# A helical minibinder against a NusB family protein

The target was a NusB family protein from Micavibrio aeruginosavorus, and the binder was a 75-residue miniprotein.

Target sequence: MVRRIMSTEASSKKSEGSPKARASAARLAAVQAVYQIMTNDQSARAVIDEFRLHRFGQTVDGQDMVVPDGMMFTTIVNGVYDRLNEMESYIANASGRPVTDKPKEPLLHAIMLCGAYEMADSPDVDGPVIISDYLDVTHAFYEQGEARLVNGVLDKLFKALR

Starting binder sequence: DLESEIRKALRQISRINDPQAKQEPFDDLMILIELEQQLDDDADDDDDDDEAASIRAIMKRLLAELKEEIEAAQQ

Here is the predicted structure of the unmutated complex.
């Protein structure tokens, strides 16, 4: 068991990372949260609360972890679940598959859902930034052709929605 | 290397049939990936070499613990 030690100081002076690092951490956390909701059949609100109260801002073996952008994290997770059927349709269309043929690998599916949501509903974020960060997340988990698939889906969505 | 060991652990976790037994190893794997992400963000600065070494040492310890958790969950 890895022991997380929650910080007892709620200081706004403590640096949690650059805005870019905090956004990338929020995307990773959002993918994990969506995966957990899908595989454990939990409510989005309960999972968001668990992440924000018990995972963000922790120290692991003396190492301060980058604090995910909490508003970005919450927006992505809620946005995926509020508009899930729409996100599934975007993925299916970009993949050339019927909407009933969803990605079978749950973590890969979660990456595509979060990426699709941001592409559709975060116009202030550059499409190439969205693609790059979700490819980075994909590479953390996978070595084979999965990154090419994510890139293909998100690039088609970039061209269609932006 | 550490990155390939992390991906190997993901494959091993995916083979755990009991969803409750899978949760703790998966949560611990995510901590390793968070640390790996921090290494990538800090790689450009020369005076971060000591921090990078510290993060890698923590990752090696956590990876060893994760392997034990996976073995226990498979029994």

The site combined a hydrophobic patch (target L28, Y35, L107, A140 and F141), polar helical residues (target Q32, N40 and R55) and a loop that included target V60 through V66. In the starting model, binder helix 2 ran across all these regions, helix 1 lay near target F141, and helix 3 faced the loop.

All structures and outcomes here were computed, and no affinity was measured. Each design was made by mutating the best sequence up to that point, called the parent.

## The hydrophobic patch and its borders

Design 1 carried F26S in helix 2, where the phenylalanine had rested against target Y35 and L107. In terms of predicted binding, it was a large step backward from the parent. The binder could no longer be placed reliably on the target. Serine is small and polar, and probably could not cover the nonpolar surface that the ring had buried.

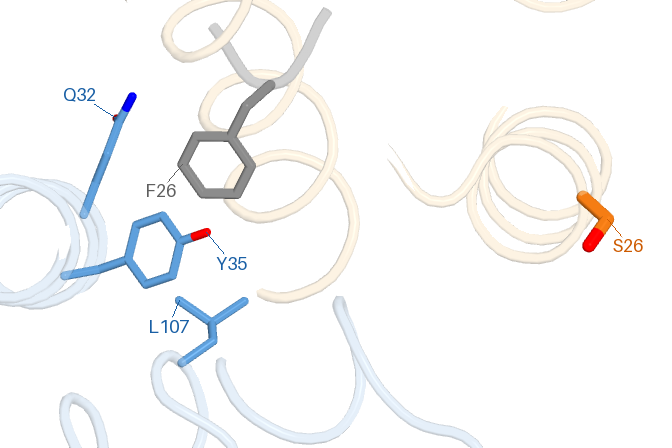
F26S is overlaid on the parent's pose near target Q32, Y35 and L107, with the old side chain gray, the new one orange and target residues blue. In every panel, a dashed line is a polar contact in that particular model; the text follows the consensus of the predictions, so the two can differ.

Design 2 combined L10F in helix 1 with L35Y in helix 2. Binder L10 had touched target L107 and F141, and binder L35 had touched target M65. The pair was predicted to weaken binding greatly. No dependable model of the complex emerged. Either aromatic ring may have been too bulky for a space that had held leucine, but their effects could not be separated.

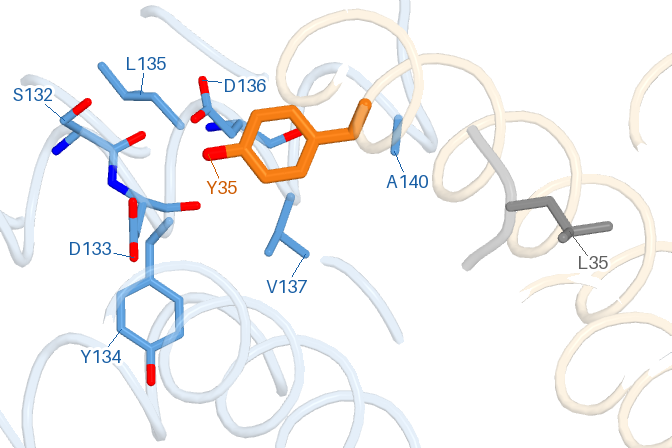
L35Y is overlaid on the parent's pose, with target S132 through V137 and A140 drawn.

Design 3 paired L10F with L35I, again replacing the leucines that met target L107 and F141 and target M65, respectively. Under these mutations, predicted affinity went down sharply. The binding mode was again uncertain. A milder change at binder position 35 had brought no recovery, which cast suspicion on the shared L10F, although that mutation was never tested alone.

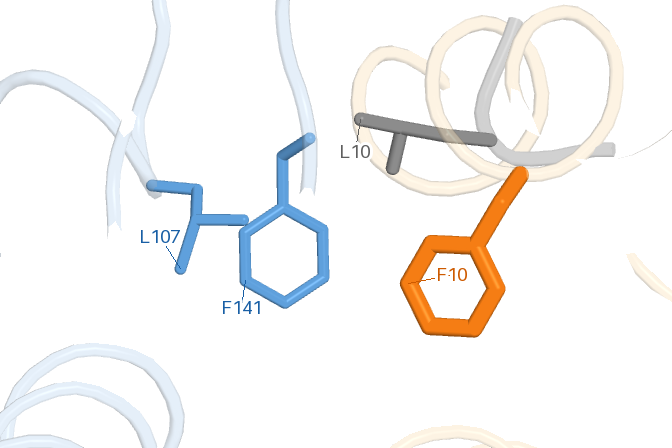
L10F is shown with target L107 and F141.

Design 4 introduced R7T in helix 1 and Q37L in helix 2. Binder R7 had hydrogen-bonded to the backbone of target H139 and lain along target F141, Y142 and E143, while binder Q37 had touched target S24. Carrying both mutations, the modelled complex appeared far less stable than the parent's. Its geometry was too uncertain to interpret. Threonine lacks arginine's reach and leucine lacks glutamine's polar tip, so either loss could have mattered.

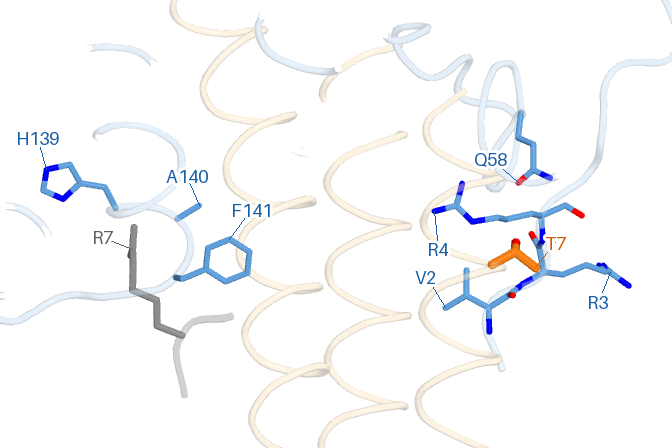
R7T is overlaid on the parent's pose, with target residues including R4, Q58, H139 and F141.

## The face of helix 2

Design 5 carried Q23I, at a glutamine that had hydrogen-bonded to target N40. For predicted binding, this was a major setback relative to the parent. The model settled on no clear placement. An isoleucine side chain cannot form hydrogen bonds, which suggested that this edge of the site preferred a polar partner.

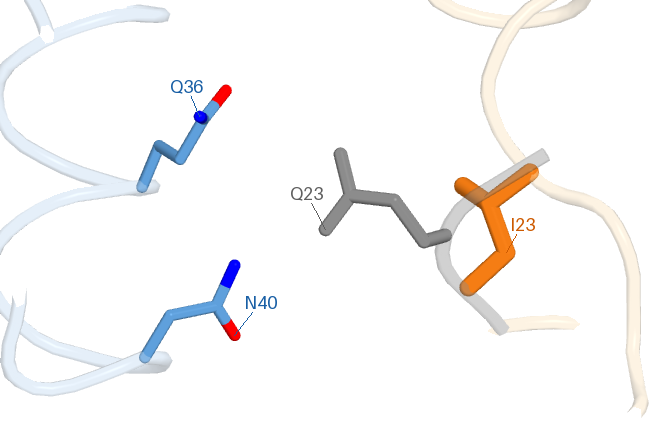
Q23I is overlaid on the parent's pose beside target Q36 and N40.

Design 6 made the mutation I31A, where the isoleucine had packed against target R4 and V60. Its computed effect was to weaken binding severely. There was no trustworthy pose to inspect, but trimming the side chain to a methyl group plausibly left a gap against the target loop.

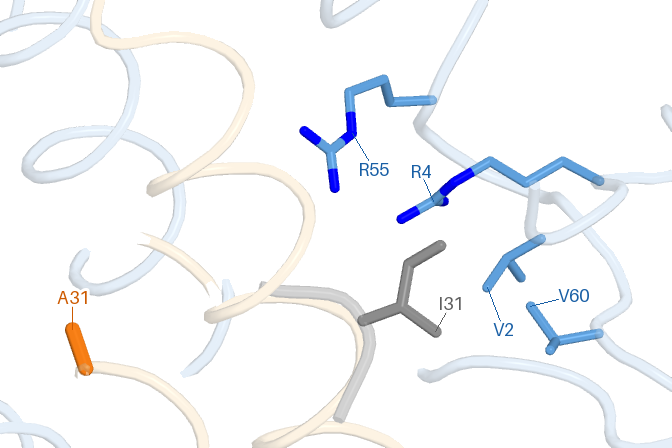
I31A is overlaid on the parent's pose near target V2, R4, R55 and V60.

Design 7 carried E34H. The glutamate had formed a salt bridge with target R4 and leaned on target M65. Under E34H, predicted affinity went up markedly, and this design became the parent. The histidine stayed against target M65 and hydrogen-bonded to the backbone of target V66. Binder L29 now reached target F141, and binder Q37 touched target L28 and bonded to the backbone of target S24. Binder R7 lost target E143, and binder L62 lost target V2. Histidine may have seated helix 2 better along the site, a fit apparently worth more than the salt bridge.

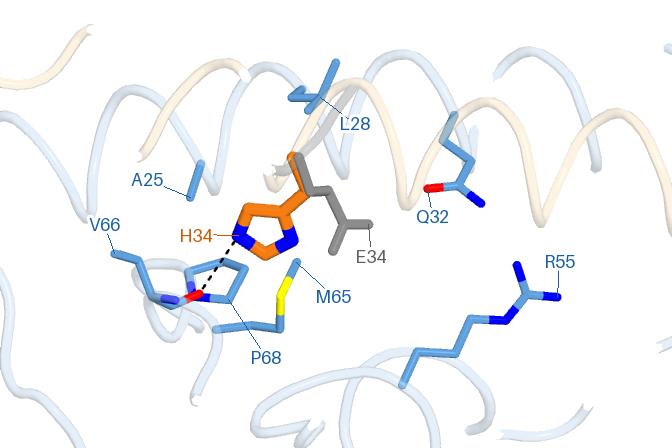
E34H is shown among target residues including L28, M65 and V66.

Design 8 added F26Y to the new parent, in which the phenylalanine touched target Q32, Y35 and L107. With tyrosine there, the modelled complex appeared much less stable. The ring kept target Y35 and L107 but lost target Q32, while binder Q23 stopped packing against target Q36 and binder M30 against target L28. The added hydroxyl may have been hard to accommodate. Together with F26S, this pointed to a need for a nonpolar ring of closely matched size.

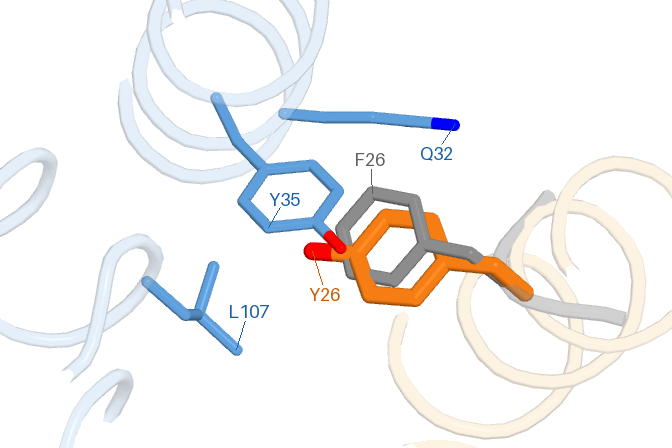
F26Y is shown with target Q32, Y35 and L107.

## Helix 3 and the target loop

Design 9 combined R61K and E65Q in helix 3. Binder R61 had formed a salt bridge with target D61, and binder E65 had touched target V2. In terms of predicted binding, the pair was an improvement over the parent, and both mutations were carried forward. The lysine preserved the salt bridge, whereas the glutamine made no lasting contact. Elsewhere, binder R7 gained packing against target Y142 and E143, and binder H34 against target L28. Removing a negative charge near the target's basic N-terminus might have helped, but neither mutation could be credited alone.

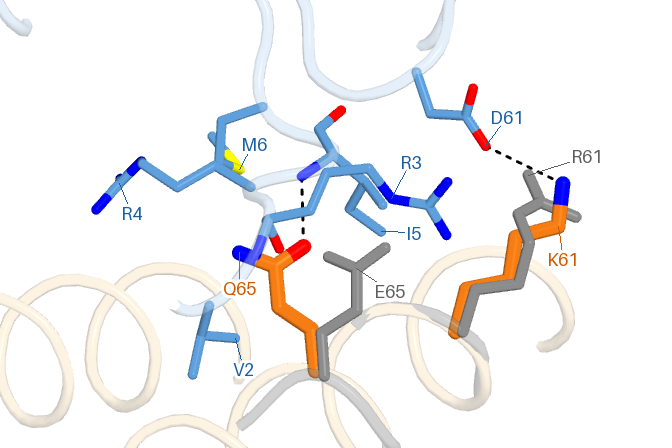
R61K and E65Q are shown with target V2 through M6 and D61.

## The middle of helix 2

Design 10 carried M30V, at a methionine that had lain against target L28, Q32 and F141. The mutation was predicted to leave binding about as it was, and it was not kept. Valine retained target L28 and Q32 but fell short of target F141. Binder R7 also lost target F141, and binder Q37 lost target S24. The remaining hydrophobic packing seemed sufficient, a reminder that lost contacts need not mean weaker predicted binding.

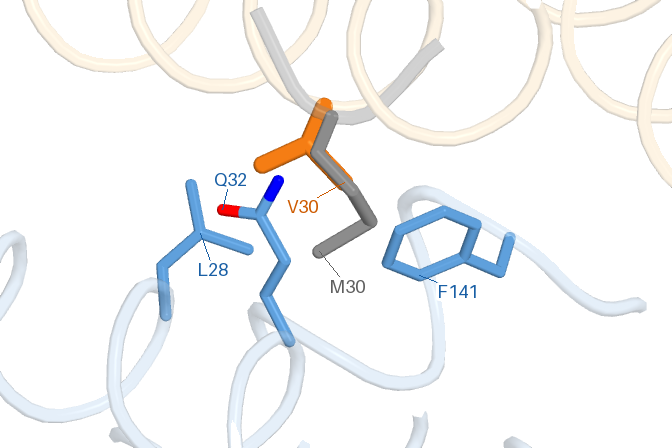
M30V is shown with target L28, Q32 and F141.

Design 11 introduced D27N. The aspartate had hydrogen-bonded to target Q32 and formed a salt bridge with target R55. Under this mutation, computed affinity went down. Asparagine still hydrogen-bonded to both residues, but could not pair charges with the arginine. Because the two side chains are nearly the same shape, the negative charge was the likely source of the difference.

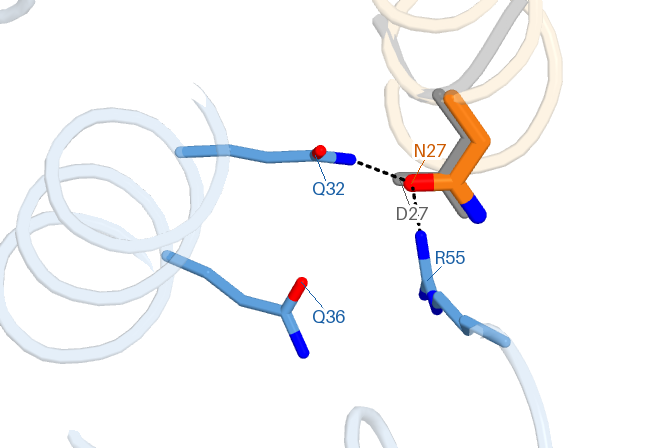
D27N is shown with target Q32, Q36 and R55.

## The outer helices and the surface around target F141

Design 12 carried E3P near the start of helix 1, where the glutamate had no persistent contact with the target. The modelled complex appeared about as stable as the parent's, and the parent was retained. Proline made no regular contact either, and binder Q23 lost its interactions with target Q36 and N40. Proline is often tolerated in a helix's first turn. The result also suggested that the loss of a hydrogen bond might not fully explain Q23I.

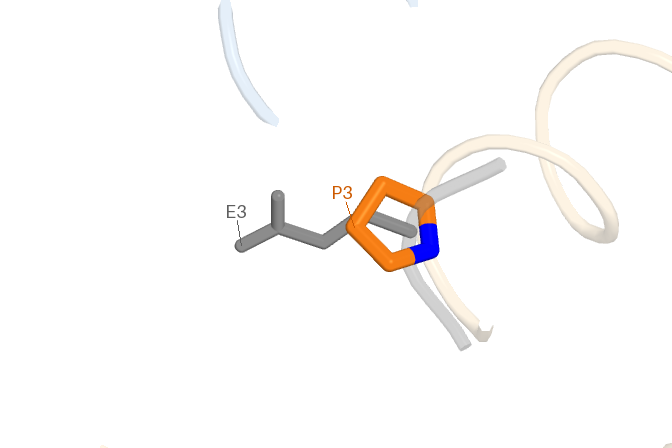
E3P is shown with no target residue near enough to draw.

Design 13 combined L29R in helix 2 with L62M in helix 3. Binder L29 had touched target F141, while binder L62 had no consistent partner in this parent. For predicted binding, the pair was a long step backward. No reliable arrangement of the complex was found. Placing a charge against the aromatic patch seemed the likelier cause, though a contribution from L62M could not be excluded.

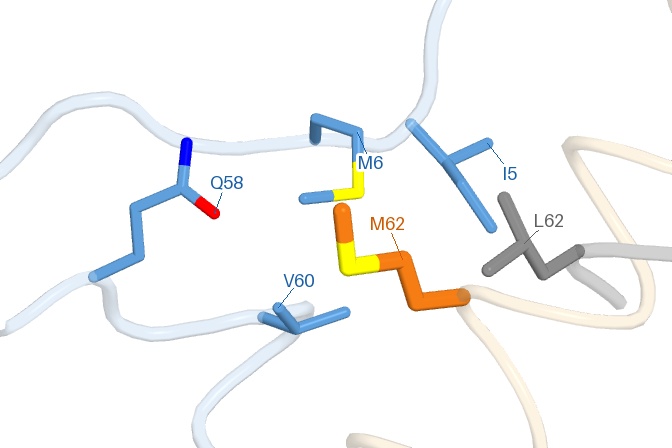
L62M is overlaid on the parent's pose near target I5, M6, Q58 and V60.

Design 14 paired L10I with E69P. Binder L10 had contacted target L107, F141 and Y142, whereas binder E69, in helix 3, had made no sustained contact. Together they were predicted to weaken binding substantially. Isoleucine kept only target F141, and proline gained no partner. Binder R7 lost target F141 and Y142, and binder Q23 lost its hydrogen bond to target Q36. Isoleucine's branching near the backbone may have spoiled the fit, and proline may have disrupted helix 3.

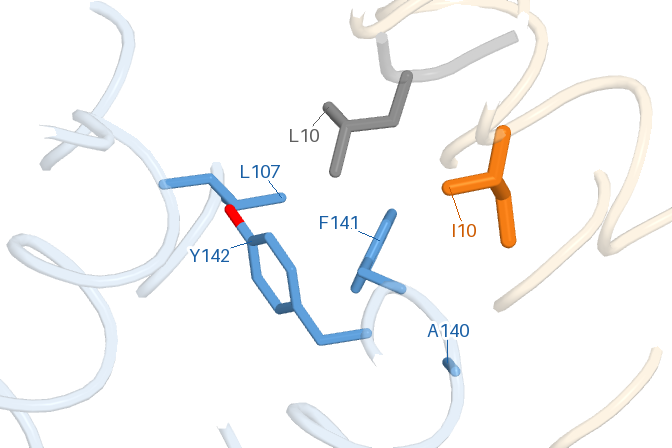
L10I is shown with target L107, A140, F141 and Y142.

Design 15 carried E69Q alone, at the same glutamate without a regular target partner. Predicted affinity went down. Glutamine likewise made no stable contact. Binder L62 picked up target V60, but binder E51 and I58 both lost target Q63. The contacts at the mutated position did not explain the result, although longer-range attraction between the glutamate and target R4 was one possibility.

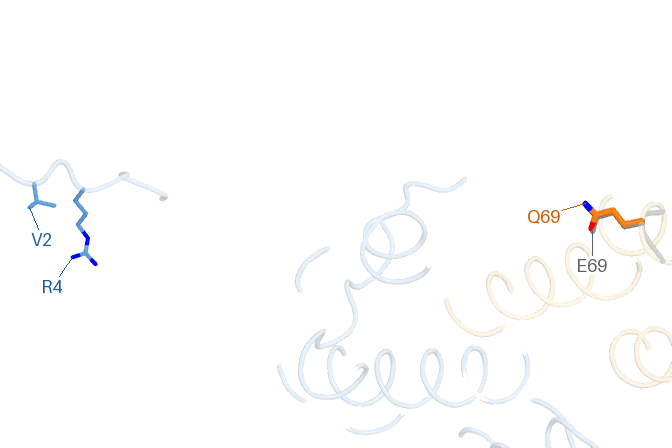
E69Q is shown with target V2 and R4.

Design 16 combined L10E and I33K. Binder L10 had sat against target L107, F141 and Y142, and binder I33, in helix 2, against target L28, A140 and F141. Carrying these mutations, the modelled complex appeared far less stable than the parent's. The binder had no well-defined position. Both mutations put charges against a largely nonpolar surface, where shedding water would probably be costly, but their separate effects were unknown.

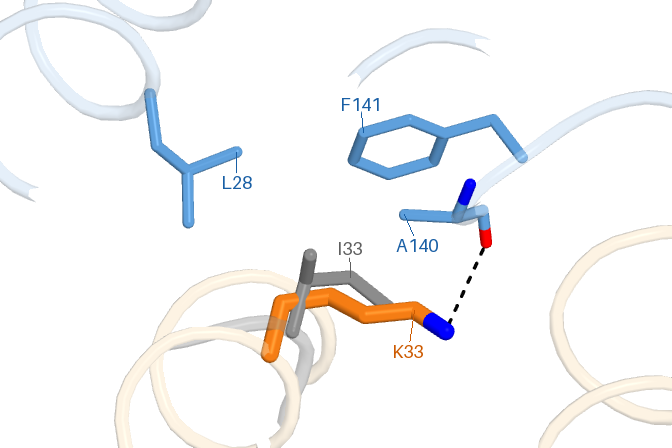
I33K is shown with target L28, A140 and F141.

Design 17 carried I33V, shortening the isoleucine that met target L28, A140 and F141. In terms of predicted binding, it was an improvement over the parent, and it was kept. Valine held the same partners, and binder I6 now reached target F141. A slightly smaller hydrophobic side chain may have let helix 1 settle closer to the patch.

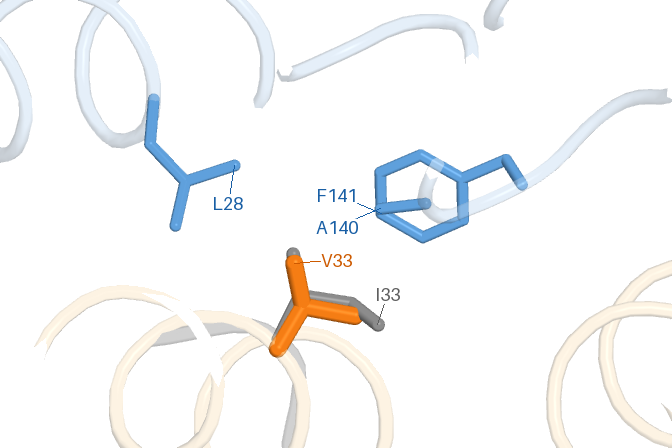
I33V is shown with target L28, A140 and F141.

## The interface as a whole

Design 17 was the best overall, carrying I33V, E34H, R61K and E65Q. It was predicted to bind far better than the starting binder, and its interface was modelled with confidence.

Final binder sequence: DLESEIRKALRQISRINDPQAKQEPFDDLMILVHLEQQLDDDADDDDDDDEAASIRAIMKKLLAQLKEEIEAAQQ

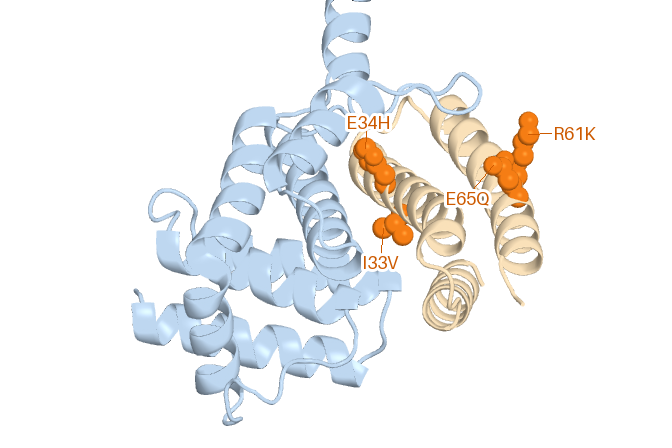
The final complex is shown with the target pale blue, the binder pale orange and the side chains that differ from the start as orange spheres.

The predictions favored a closely fitted hydrophobic face over target L28, Y35, L107 and F141, built from binder L10, F26, L29, M30 and V33. Phenylalanine was strongly preferred to serine or tyrosine at binder position 26, valine was preferred to isoleucine at 33, and either methionine or valine served at 30. Every design that replaced binder L10 fared much worse, though each also carried another mutation.

Along the target loop, the predictions favored isoleucine over alanine at binder position 31 and, most notably, histidine at 34, within reach of the backbone of target V66. Binder L35, Q38, E51, I55 and I58 also lined this loop, but none was tested alone. The favored polar arrangement had glutamine at binder position 23, a negative charge at 27 facing target R55, and a positive charge at 61 facing target D61, where lysine had arrived together with glutamine at binder position 65.

The changes to avoid, on these predictions, were shrinking binder F26 or I31 drastically, making binder Q23 hydrophobic, and neutralizing binder D27 or E69. Paired mutations also argued, less directly, against proline within helix 3 and against extra bulk or charge on the binder face that covered target F141.